# Mutating a minibinder against a RimI-like acetylase

The target was a bacterial ribosomal protein S18 acetylase RimI-like enzyme.

Target sequence: MIIEVNDSNLASAAKIHSESWKESHKSFCSMSFIEQHTVEHQEKYLRSEIEAGKKVYLLAEPEPVGIVSVHENRIENLYVLPDEQHKGYGTKLLLYAVRQCPRAPTLWILENNQKAYSLYFKYGFRKTGKKNRLSESLSEIEMKFTNELDREFALFI

Starting binder sequence: GELPPLTPEEQEAYERRLEELAAELRRLARAYYASTDPEEKARIVREFQAVYRRYKALEREFFERLQASYNRRQ

In silico complex, binder last:
């Protein structure tokens, strides 16, 4: 079940975000920087993001296992708890988020995150060529959903 | 058969080739809508379908290699 995050479930979303963020950033960030990203810090972050117009969705199966965020036409913060990965939950959240976007969505991934790249490629995302440097050693790359190729070209296929 | 892991150079080559095919598909679609000749339109559709099959075959091959590279790194 996928539900929108609000005050009643914000703490669950923040816990997933904190645990999943720390796990995904262990190889790129210092331990001291990672430990600063407490559940309380992530609650404040997510609340401010929702107040700024971001939609956050939570997947429960039956317990909370993952989240995804959508802001306008951009998919952000797709996380599944480490122990719940490889069960199709990331796929379910991604496809739900795509349906929430008004047009072919974009997203950003860490340049060296092959797991994320493989997942998004499978579901029709392709690199756009845009890159954003986060630090001396850390960059993001943009990907865009290309399912529009099939829809635009339905007459031909 | 098990596929070998991708090198960064091989991944970039796949990405470049897929983008080239996608650009060709977009060009063919534009040519279709610009044409007023039914026979030309039919020829464009056949060419589009051929390019599309190549795109999907390459897409499958690249994905299989991406999965092999990810699994070996685990």
């Amino acid at each position: 079940m996928i539900i929108e995050v609000n005050d009643s479930n914000l703490a669950s979303a923040a816990k997933i975000h904190s645990e999943s963020w720390k796990e995904s950033h262990k190889s790129f960030c210092s331990m001291s920087f990672i430990e600063q990203h407490t559940v309380e810090h992530q609650e404040k972050y997510l609340r401010s993001e929702i107040e700024a117009g971001k939609k956050v969705y939570l997947l429960a199966e039956p317990e909370p296992v993952g989240i995804v965020s959508v802001h306008e036409n951009r998919i952000e913060n797709l996380y599944v708890l480490p122990d719940e990965q490889h069960k199709g939950y990331g796929t379910k959240l991604l496809l739900y988020a795509v349906r929430q976007c008004p047009r072919a969505p974009t997203l950003w991934i860490l340049e060296n995150n092959q797991k994320a790249y493989s997942l998004y490629f499978k579901y029709g995302f392709r690199k756009t060529g845009k890159k954003n440097r986060l630090s001396e050693s850390l960059s993001e790359i943009e990907m865009k959903f290309t399912n529009e190729l099939d829809r635009e070209f339905a007459l031909f296929i | 058969g098990e596929l070998p892991p991708l090198t960064p150079e091989e991944q970039e080559a796949y990405e470049r080739r897929l983008e080239e095919l996608a650009a060709e598909l977009r060009r063919l679609a534009r040519a279709y809508y610009a044409s007023t000749d039914p026979e030309e339109k039919a020829r464009i559709v056949r060419e589009f379908q051929a390019v599309y099959r190549r795109y999907k075959a390459l897409e499958r091959e690249f994905f299989e290699r991406l999965q092999a590279s990810y699994n070996r790194r685990q």

All structures and binding outcomes were computed, and none was confirmed by experiment.

## F62I and Q67T

The predicted interaction of the F62I/Q67T variant lost strength against the starting design, which remained the template, the best design so far. Binder Phe62 had packed against target Tyr117 and Phe121, while Gln67, also in helix 2, had hydrogen-bonded to target Ser118. The variant could not be placed reliably on the target. Lost aromatic packing may have contributed, as may the low helix propensity of both β-branched replacements.

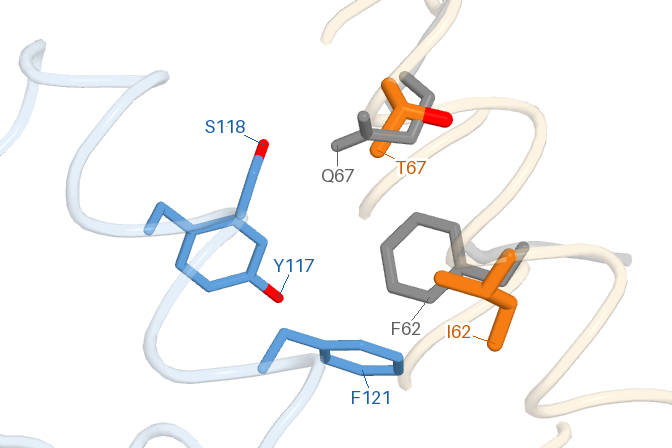
F62I and Q67T near target Tyr117, Ser118 and Phe121, with old side chains gray, new ones orange and target residues blue. Dashes in these pictures mark polar contacts in a single prediction; some don't hold up in repeat predictions, and the text doesn't count them.

## F48R and Y55S

Introduced into helix 2, F48R and Y55S compromised the predicted affinity and were discarded. Binder Phe48 had rested against target Phe153 and Phe156, and binder Tyr55 had hydrogen-bonded to target Arg126. No dependable bound structure emerged. A charged arginine probably suited the phenylalanine patch poorly, although its effect could not be separated from that of the serine.

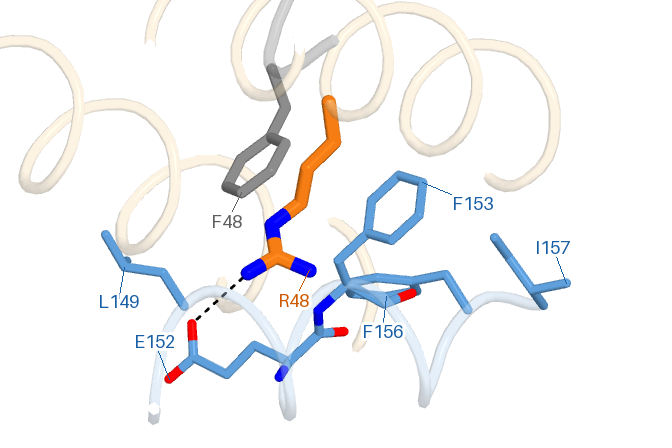
F48R near target Leu149, Phe153 and Phe156.

## A29L and F63Y

Consider A29L with F63Y, which improved modelled binding and gave a new template. In helix 1, binder Ala29 had touched target Phe153 and Phe156, whereas Leu29 lay against Glu152 and Phe156. In helix 2, Tyr63 preserved the packing on target Phe121 and Lys122.

Elsewhere, binder Leu25 now met target Leu149, binder Arg26 formed a salt bridge with target Glu148, and binder Tyr33 exchanged packing on target Phe156 for a hydrogen bond to Glu152. Binder Gln49 lost its hydrogen bond to the target's Phe156 backbone, and binder Tyr52 left target Ile157. The larger leucine may have reseated helix 1, but neither mutation was tested alone.

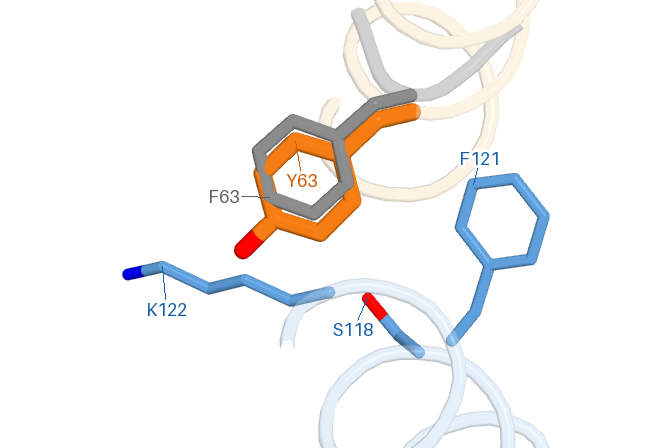
F63Y beside target Ser118, Phe121 and Lys122.

## R26I and Y52F

The computed interaction of the R26I/Y52F variant was weaker than that of the template, which was retained. Binder Ile26 packed against target Leu149 but could not replace the salt bridge to Glu148. In helix 2, Phe52 still touched target Phe153 but lacked the hydroxyl that had bonded to Asp150. Binder Gln49 shifted from target Phe153 back to the Phe156 backbone. The new contacts apparently did not repay those lost with the acidic residues.

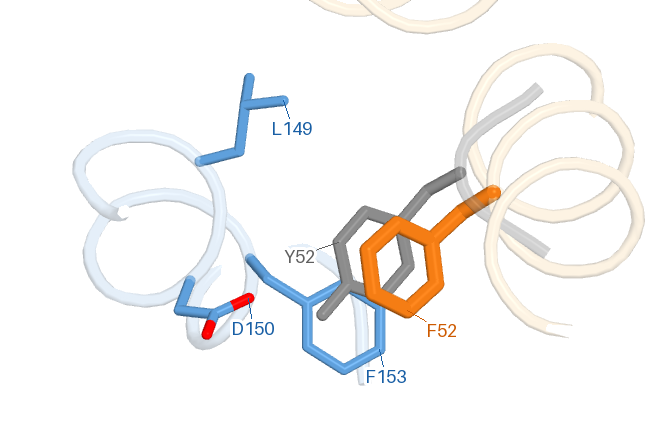
Y52F beside target Leu149, Asp150 and Phe153.

## E59R

Introduced alone, E59R severely compromised the predicted affinity and was rejected. Binder Glu59, midway along helix 2, had lain against target Phe121 and formed a salt bridge with Arg126. The variant had no well-defined binding mode, but replacing an attractive charge pair with a repulsive one was the likely cause.

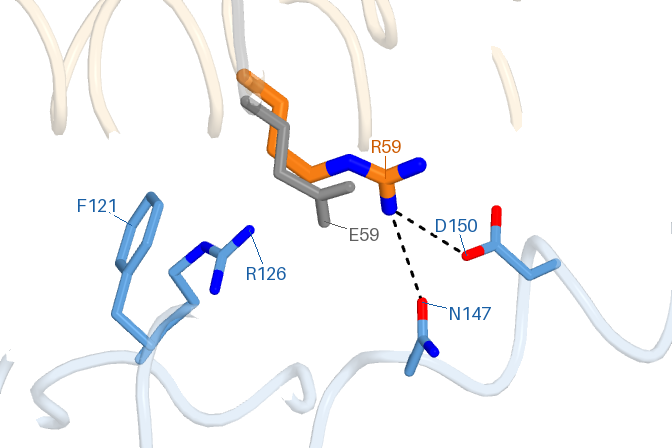
E59R near target Phe121, Arg126 and Asp150.

## L18T and R26A

Consider the helix 1 pair L18T and R26A, which greatly worsened modelled binding and was dropped. Binder Leu18 had packed against target Phe121, and binder Arg26 had paired with target Glu148. The new complex was too uncertain to inspect. Threonine offers less nonpolar surface than leucine and alanine carries no charge, so both sites may have suffered.

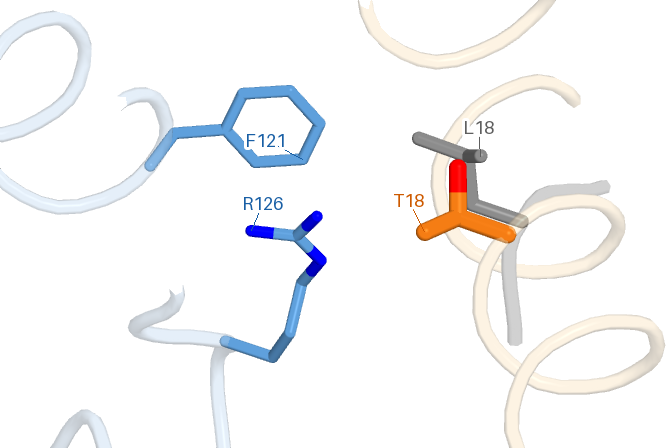
L18T near target Phe121 and Arg126.

## A22M and F62V

The predicted interaction of the A22M/F62V variant lost much of its strength, and the template stood. Binder Ala22, in helix 1, had only grazed target Leu149, whereas binder Phe62 had engaged target Tyr117 and Phe121. Without a trustworthy structure, crowding by methionine could not be excluded. As with isoleucine earlier, however, a small branched residue at position 62 may have failed to replace the ring.

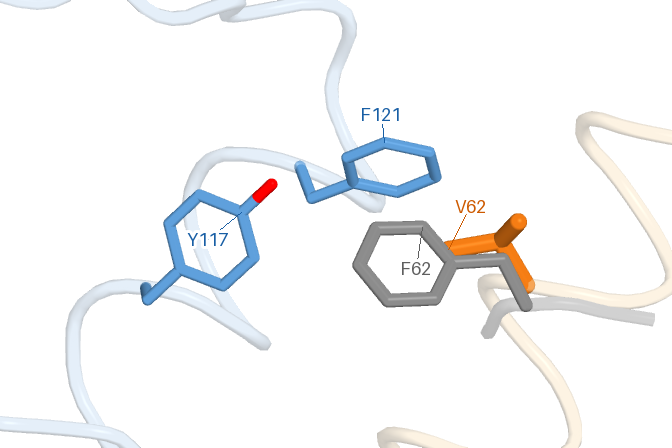
F62V beside target Tyr117 and Phe121.

## Y70L

Introduced near the end of helix 2, Y70L improved the predicted affinity and joined A29L and F63Y in the template. Binder Tyr70 had packed against target Lys115; Leu70 kept that contact and also reached Gln114. The compact, branched leucine presumably fitted the methylene groups of these polar side chains better than a flat ring did.

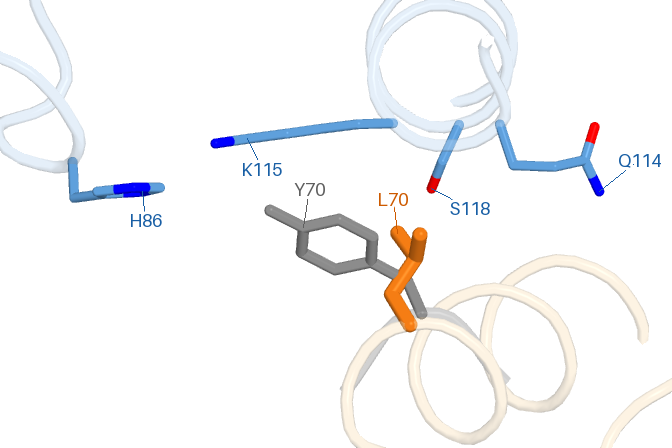
Y70L near target Gln114, Lys115 and Ser118.

## R26A and F62Y

Consider R26A with F62Y, which worsened computed binding and was not kept. Binder Tyr62 maintained the aromatic packing and added a hydrogen bond to target Tyr117. Binder Ala26, however, made no lasting contact in place of the bridge to target Glu148, and binder Leu66 lost touch with target Ser118. The added hydrogen bond seemingly could not offset these losses.

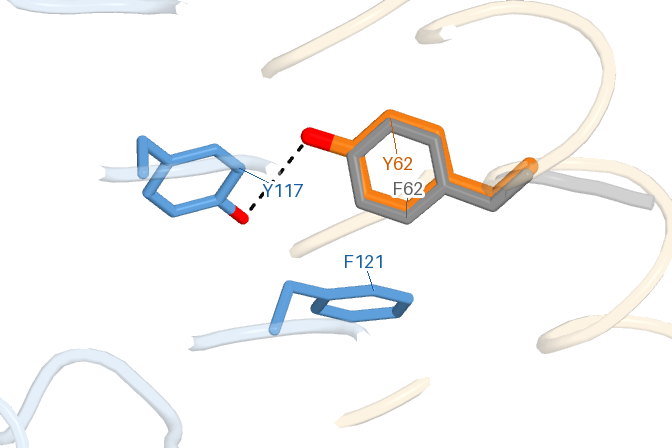
F62Y beside target Tyr117 and Phe121.

## Q11M and L70Y

The modelled interaction of the Q11M/L70Y variant fell far below that of the template, and both mutations were set aside. In helix 1, binder Met11 packed against target Tyr117, whereas Gln11 had hydrogen-bonded to target Gln114. The restored Tyr70 touched only target Lys115. Both positions thus released target Gln114, a plausible reason for the large decline.

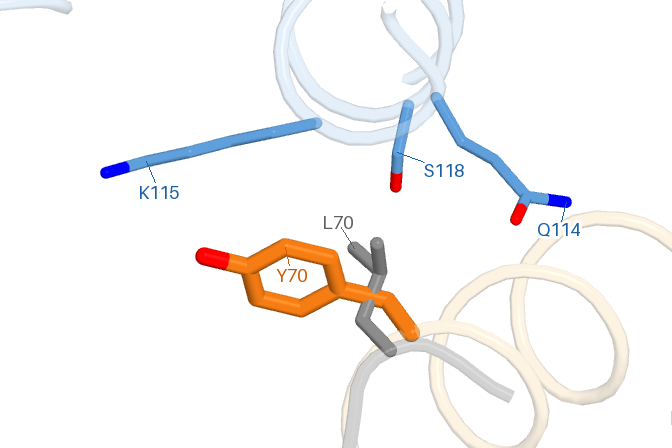
L70Y near target Gln114, Lys115 and Ser118.

## Y55L and Y63F

Introduced together, Y55L and Y63F roughly conserved the predicted affinity, and the template was unchanged. Binder Leu55 gave up the hydrogen bond to target Arg126 and merely brushed Leu149. Binder Phe63 covered target Phe121 and Lys122 as tyrosine had. Unless opposing effects cancelled, neither hydroxyl was essential, which hinted that A29L had mattered more than F63Y earlier.

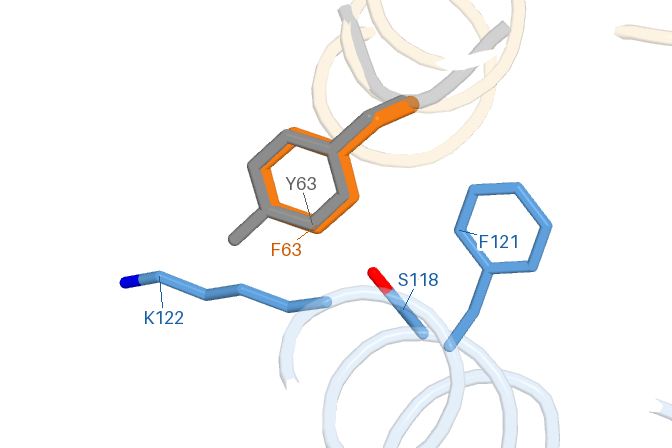
Y63F beside target Ser118, Phe121 and Lys122.

## Y52E and L70M

The predicted interaction of the Y52E/L70M variant weakened sharply, so the template was kept. Binder Glu52 scarcely reached target Leu149 and lost the tyrosine's contacts with Asp150 and Phe153; binder Gln49 also left that phenylalanine. Binder Met70 lay on target Lys115 and Ser118, away from Gln114. Repulsion between the new carboxylate and target Asp150 may have compounded the lost packing.

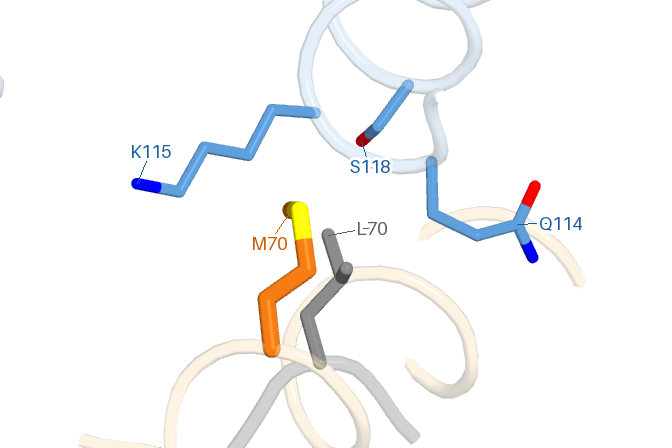
L70M near target Gln114, Lys115 and Ser118.

## Q11Y

Introduced by itself, Q11Y greatly reduced the expected affinity and was rejected. Like methionine before it, binder Tyr11 packed against target Tyr117 and abandoned the hydrogen bond to Gln114. This single mutation suggested that position 11 needed the polar pairing of glutamine more than additional nonpolar surface.

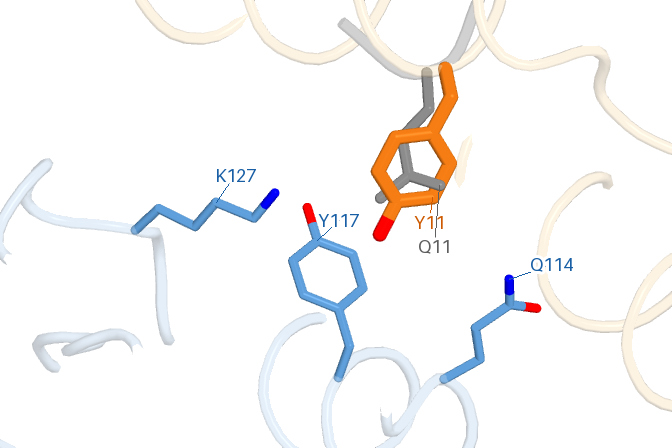
Q11Y near target Gln114, Tyr117 and Lys127.

## F48Y

Consider F48Y, which left modelled binding about the same and was not adopted. Binder Tyr48 retained the packing on target Phe153 and Phe156 and added a hydrogen bond to the Leu149 backbone. That bond may only have repaid the cost of removing water from the hydroxyl.

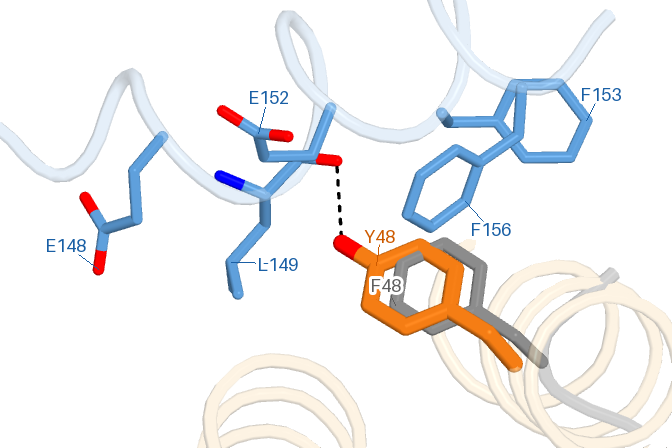
F48Y near target Leu149, Phe153 and Phe156.

## Q67I

The computed interaction of the Q67I variant kept about the strength of the template, without replacing it. Binder Gln67 had hydrogen-bonded to target Ser118, which the isoleucine hardly touched. The bond therefore appeared to contribute little, perhaps because water could satisfy the serine equally well.

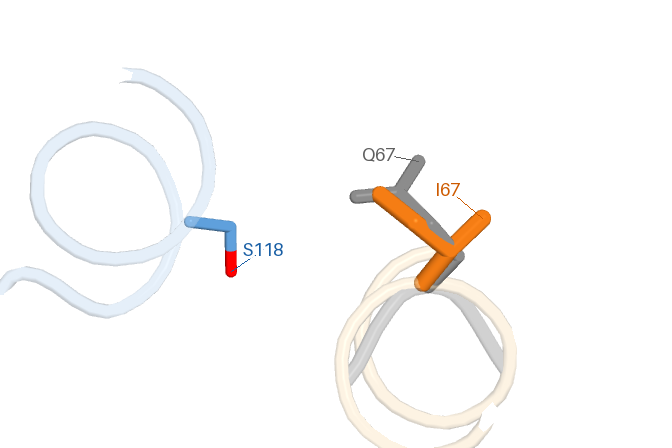
Q67I beside target Ser118.

## E15I and L29K

Introduced into helix 1, E15I and L29K severely compromised the predicted affinity and were discarded. Binder Glu15 had hydrogen-bonded to target Tyr117 and formed a salt bridge with Lys127, while binder Leu29 had rested on target Glu152 and Phe156. No reliable complex was obtained. Isoleucine could not supply the polar bonds, and lysine may have fitted the phenylalanine poorly despite the neighboring glutamate.

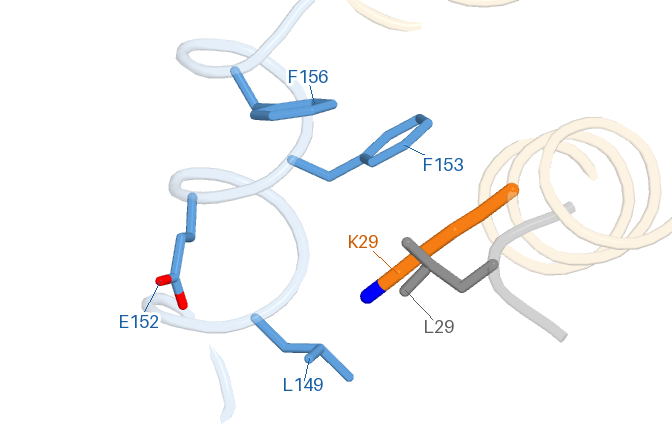
L29K near target Glu152, Phe153 and Phe156.

## K56G and L70F

Consider K56G with L70F, which made computed binding much worse and was dropped. Binder Lys56 had formed a salt bridge with target Asp150, whereas glycine made no stable contact and may also have loosened helix 2. Binder Phe70, like tyrosine, touched target Lys115 but missed Gln114. Binder Gln49 regained its hydrogen bond to the target's Phe156 backbone, evidently without compensating.

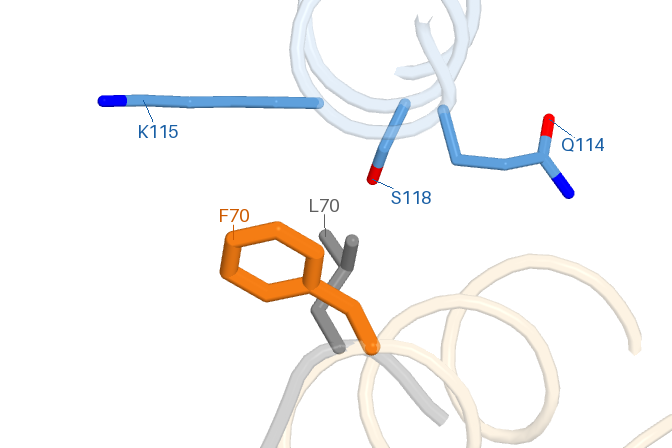
L70F near target Gln114, Lys115 and Ser118.

## L66V

The predicted interaction of the L66V variant lost a great deal of strength against the template, which stayed in place. In helix 2, binder Leu66 had nestled against target Tyr117, Ser118 and Phe121. The variant's placement was uncertain, but valine, being shorter and less favorable in a helix, probably could not fill the same space.

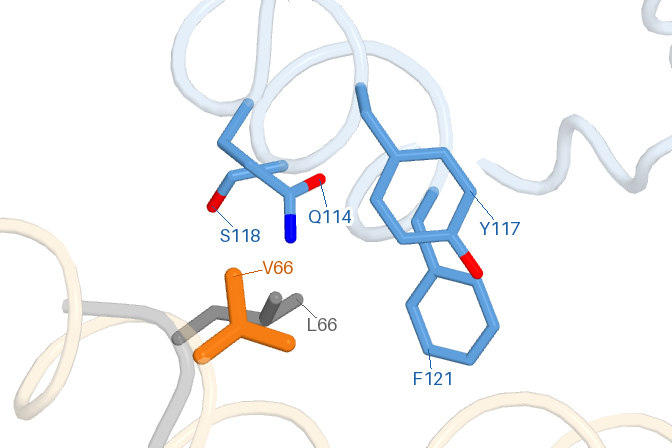
L66V near target Tyr117, Ser118 and Phe121.

## Y63W and Q67S

Introduced as a pair, Y63W and Q67S greatly lowered the modelled affinity and were not carried forward. Binder Trp63 kept the packing on target Phe121 and Lys122 and extended to Ser118, which binder Leu66 no longer touched. Binder Ser67 made no persistent contact. Because Q67I had shown the hydrogen bond to be dispensable, crowding by tryptophan was a reasonable suspicion, though serine could have contributed.

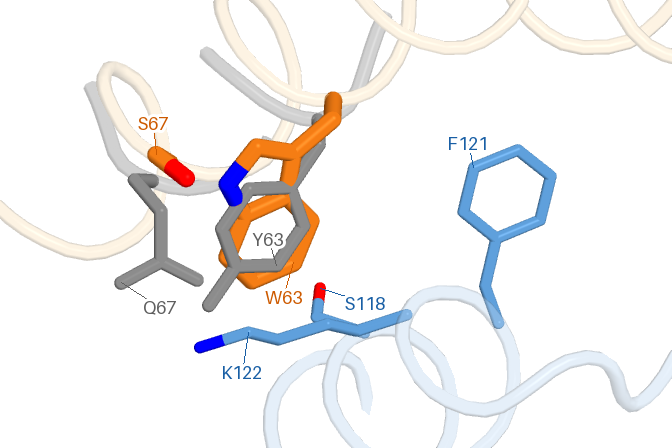
Y63W and Q67S beside target Ser118, Phe121 and Lys122.

## The design carrying A29L, F63Y and Y70L

The best design combined A29L, F63Y and Y70L. It was predicted to bind far better than the starting design, and its interface was modelled with confidence.

Final binder sequence: GELPPLTPEEQEAYERRLEELAAELRRLLRAYYASTDPEEKARIVREFQAVYRRYKALEREFYERLQASLNRRQ

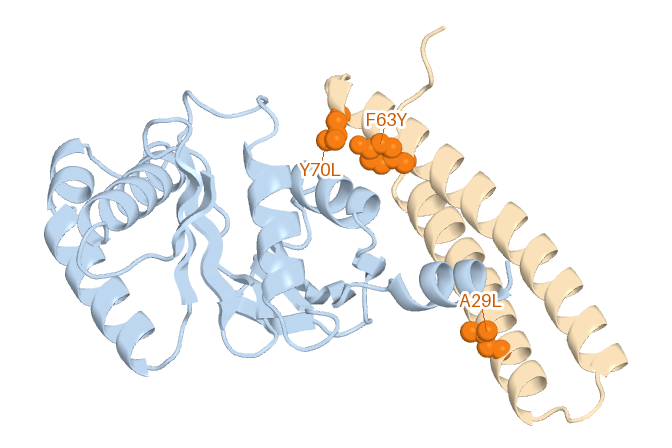
The final complex, with the target pale blue, the binder pale orange and the mutated side chains as orange spheres.

## What the target wanted from a binder

The predictions favored close nonpolar packing on the target's aromatic patches. Around target Tyr117 and Phe121, the clearest requirement was binder Leu66; paired mutations also supported Leu18, a ring at position 62, and phenylalanine or tyrosine at 63. Around target Phe153 and Phe156, the binder was best served by Leu29 and by phenylalanine or tyrosine at 48. At binder position 70, leucine alone among the residues tried reached both target Gln114 and Lys115.

They also favored matched polar partners, most clearly binder Gln11 with target Gln114 and binder Glu59 with target Arg126. Less direct evidence supported binder Glu15 opposite target Lys127, binder Arg26 opposite target Glu148, and binder Tyr52 and Lys56 opposite target Asp150. Binder positions 55 and 67 appeared more tolerant, and extra hydrogen bonds brought no evident gain.

The predictions argued against reversing the binder's charge at 59, placing large hydrophobic residues at 11 and shortening Leu66. With less certainty, they also disfavored β-branched residues at 18 and 62, tryptophan at 63, glycine at 56, and new charges at 29, 48 or 52.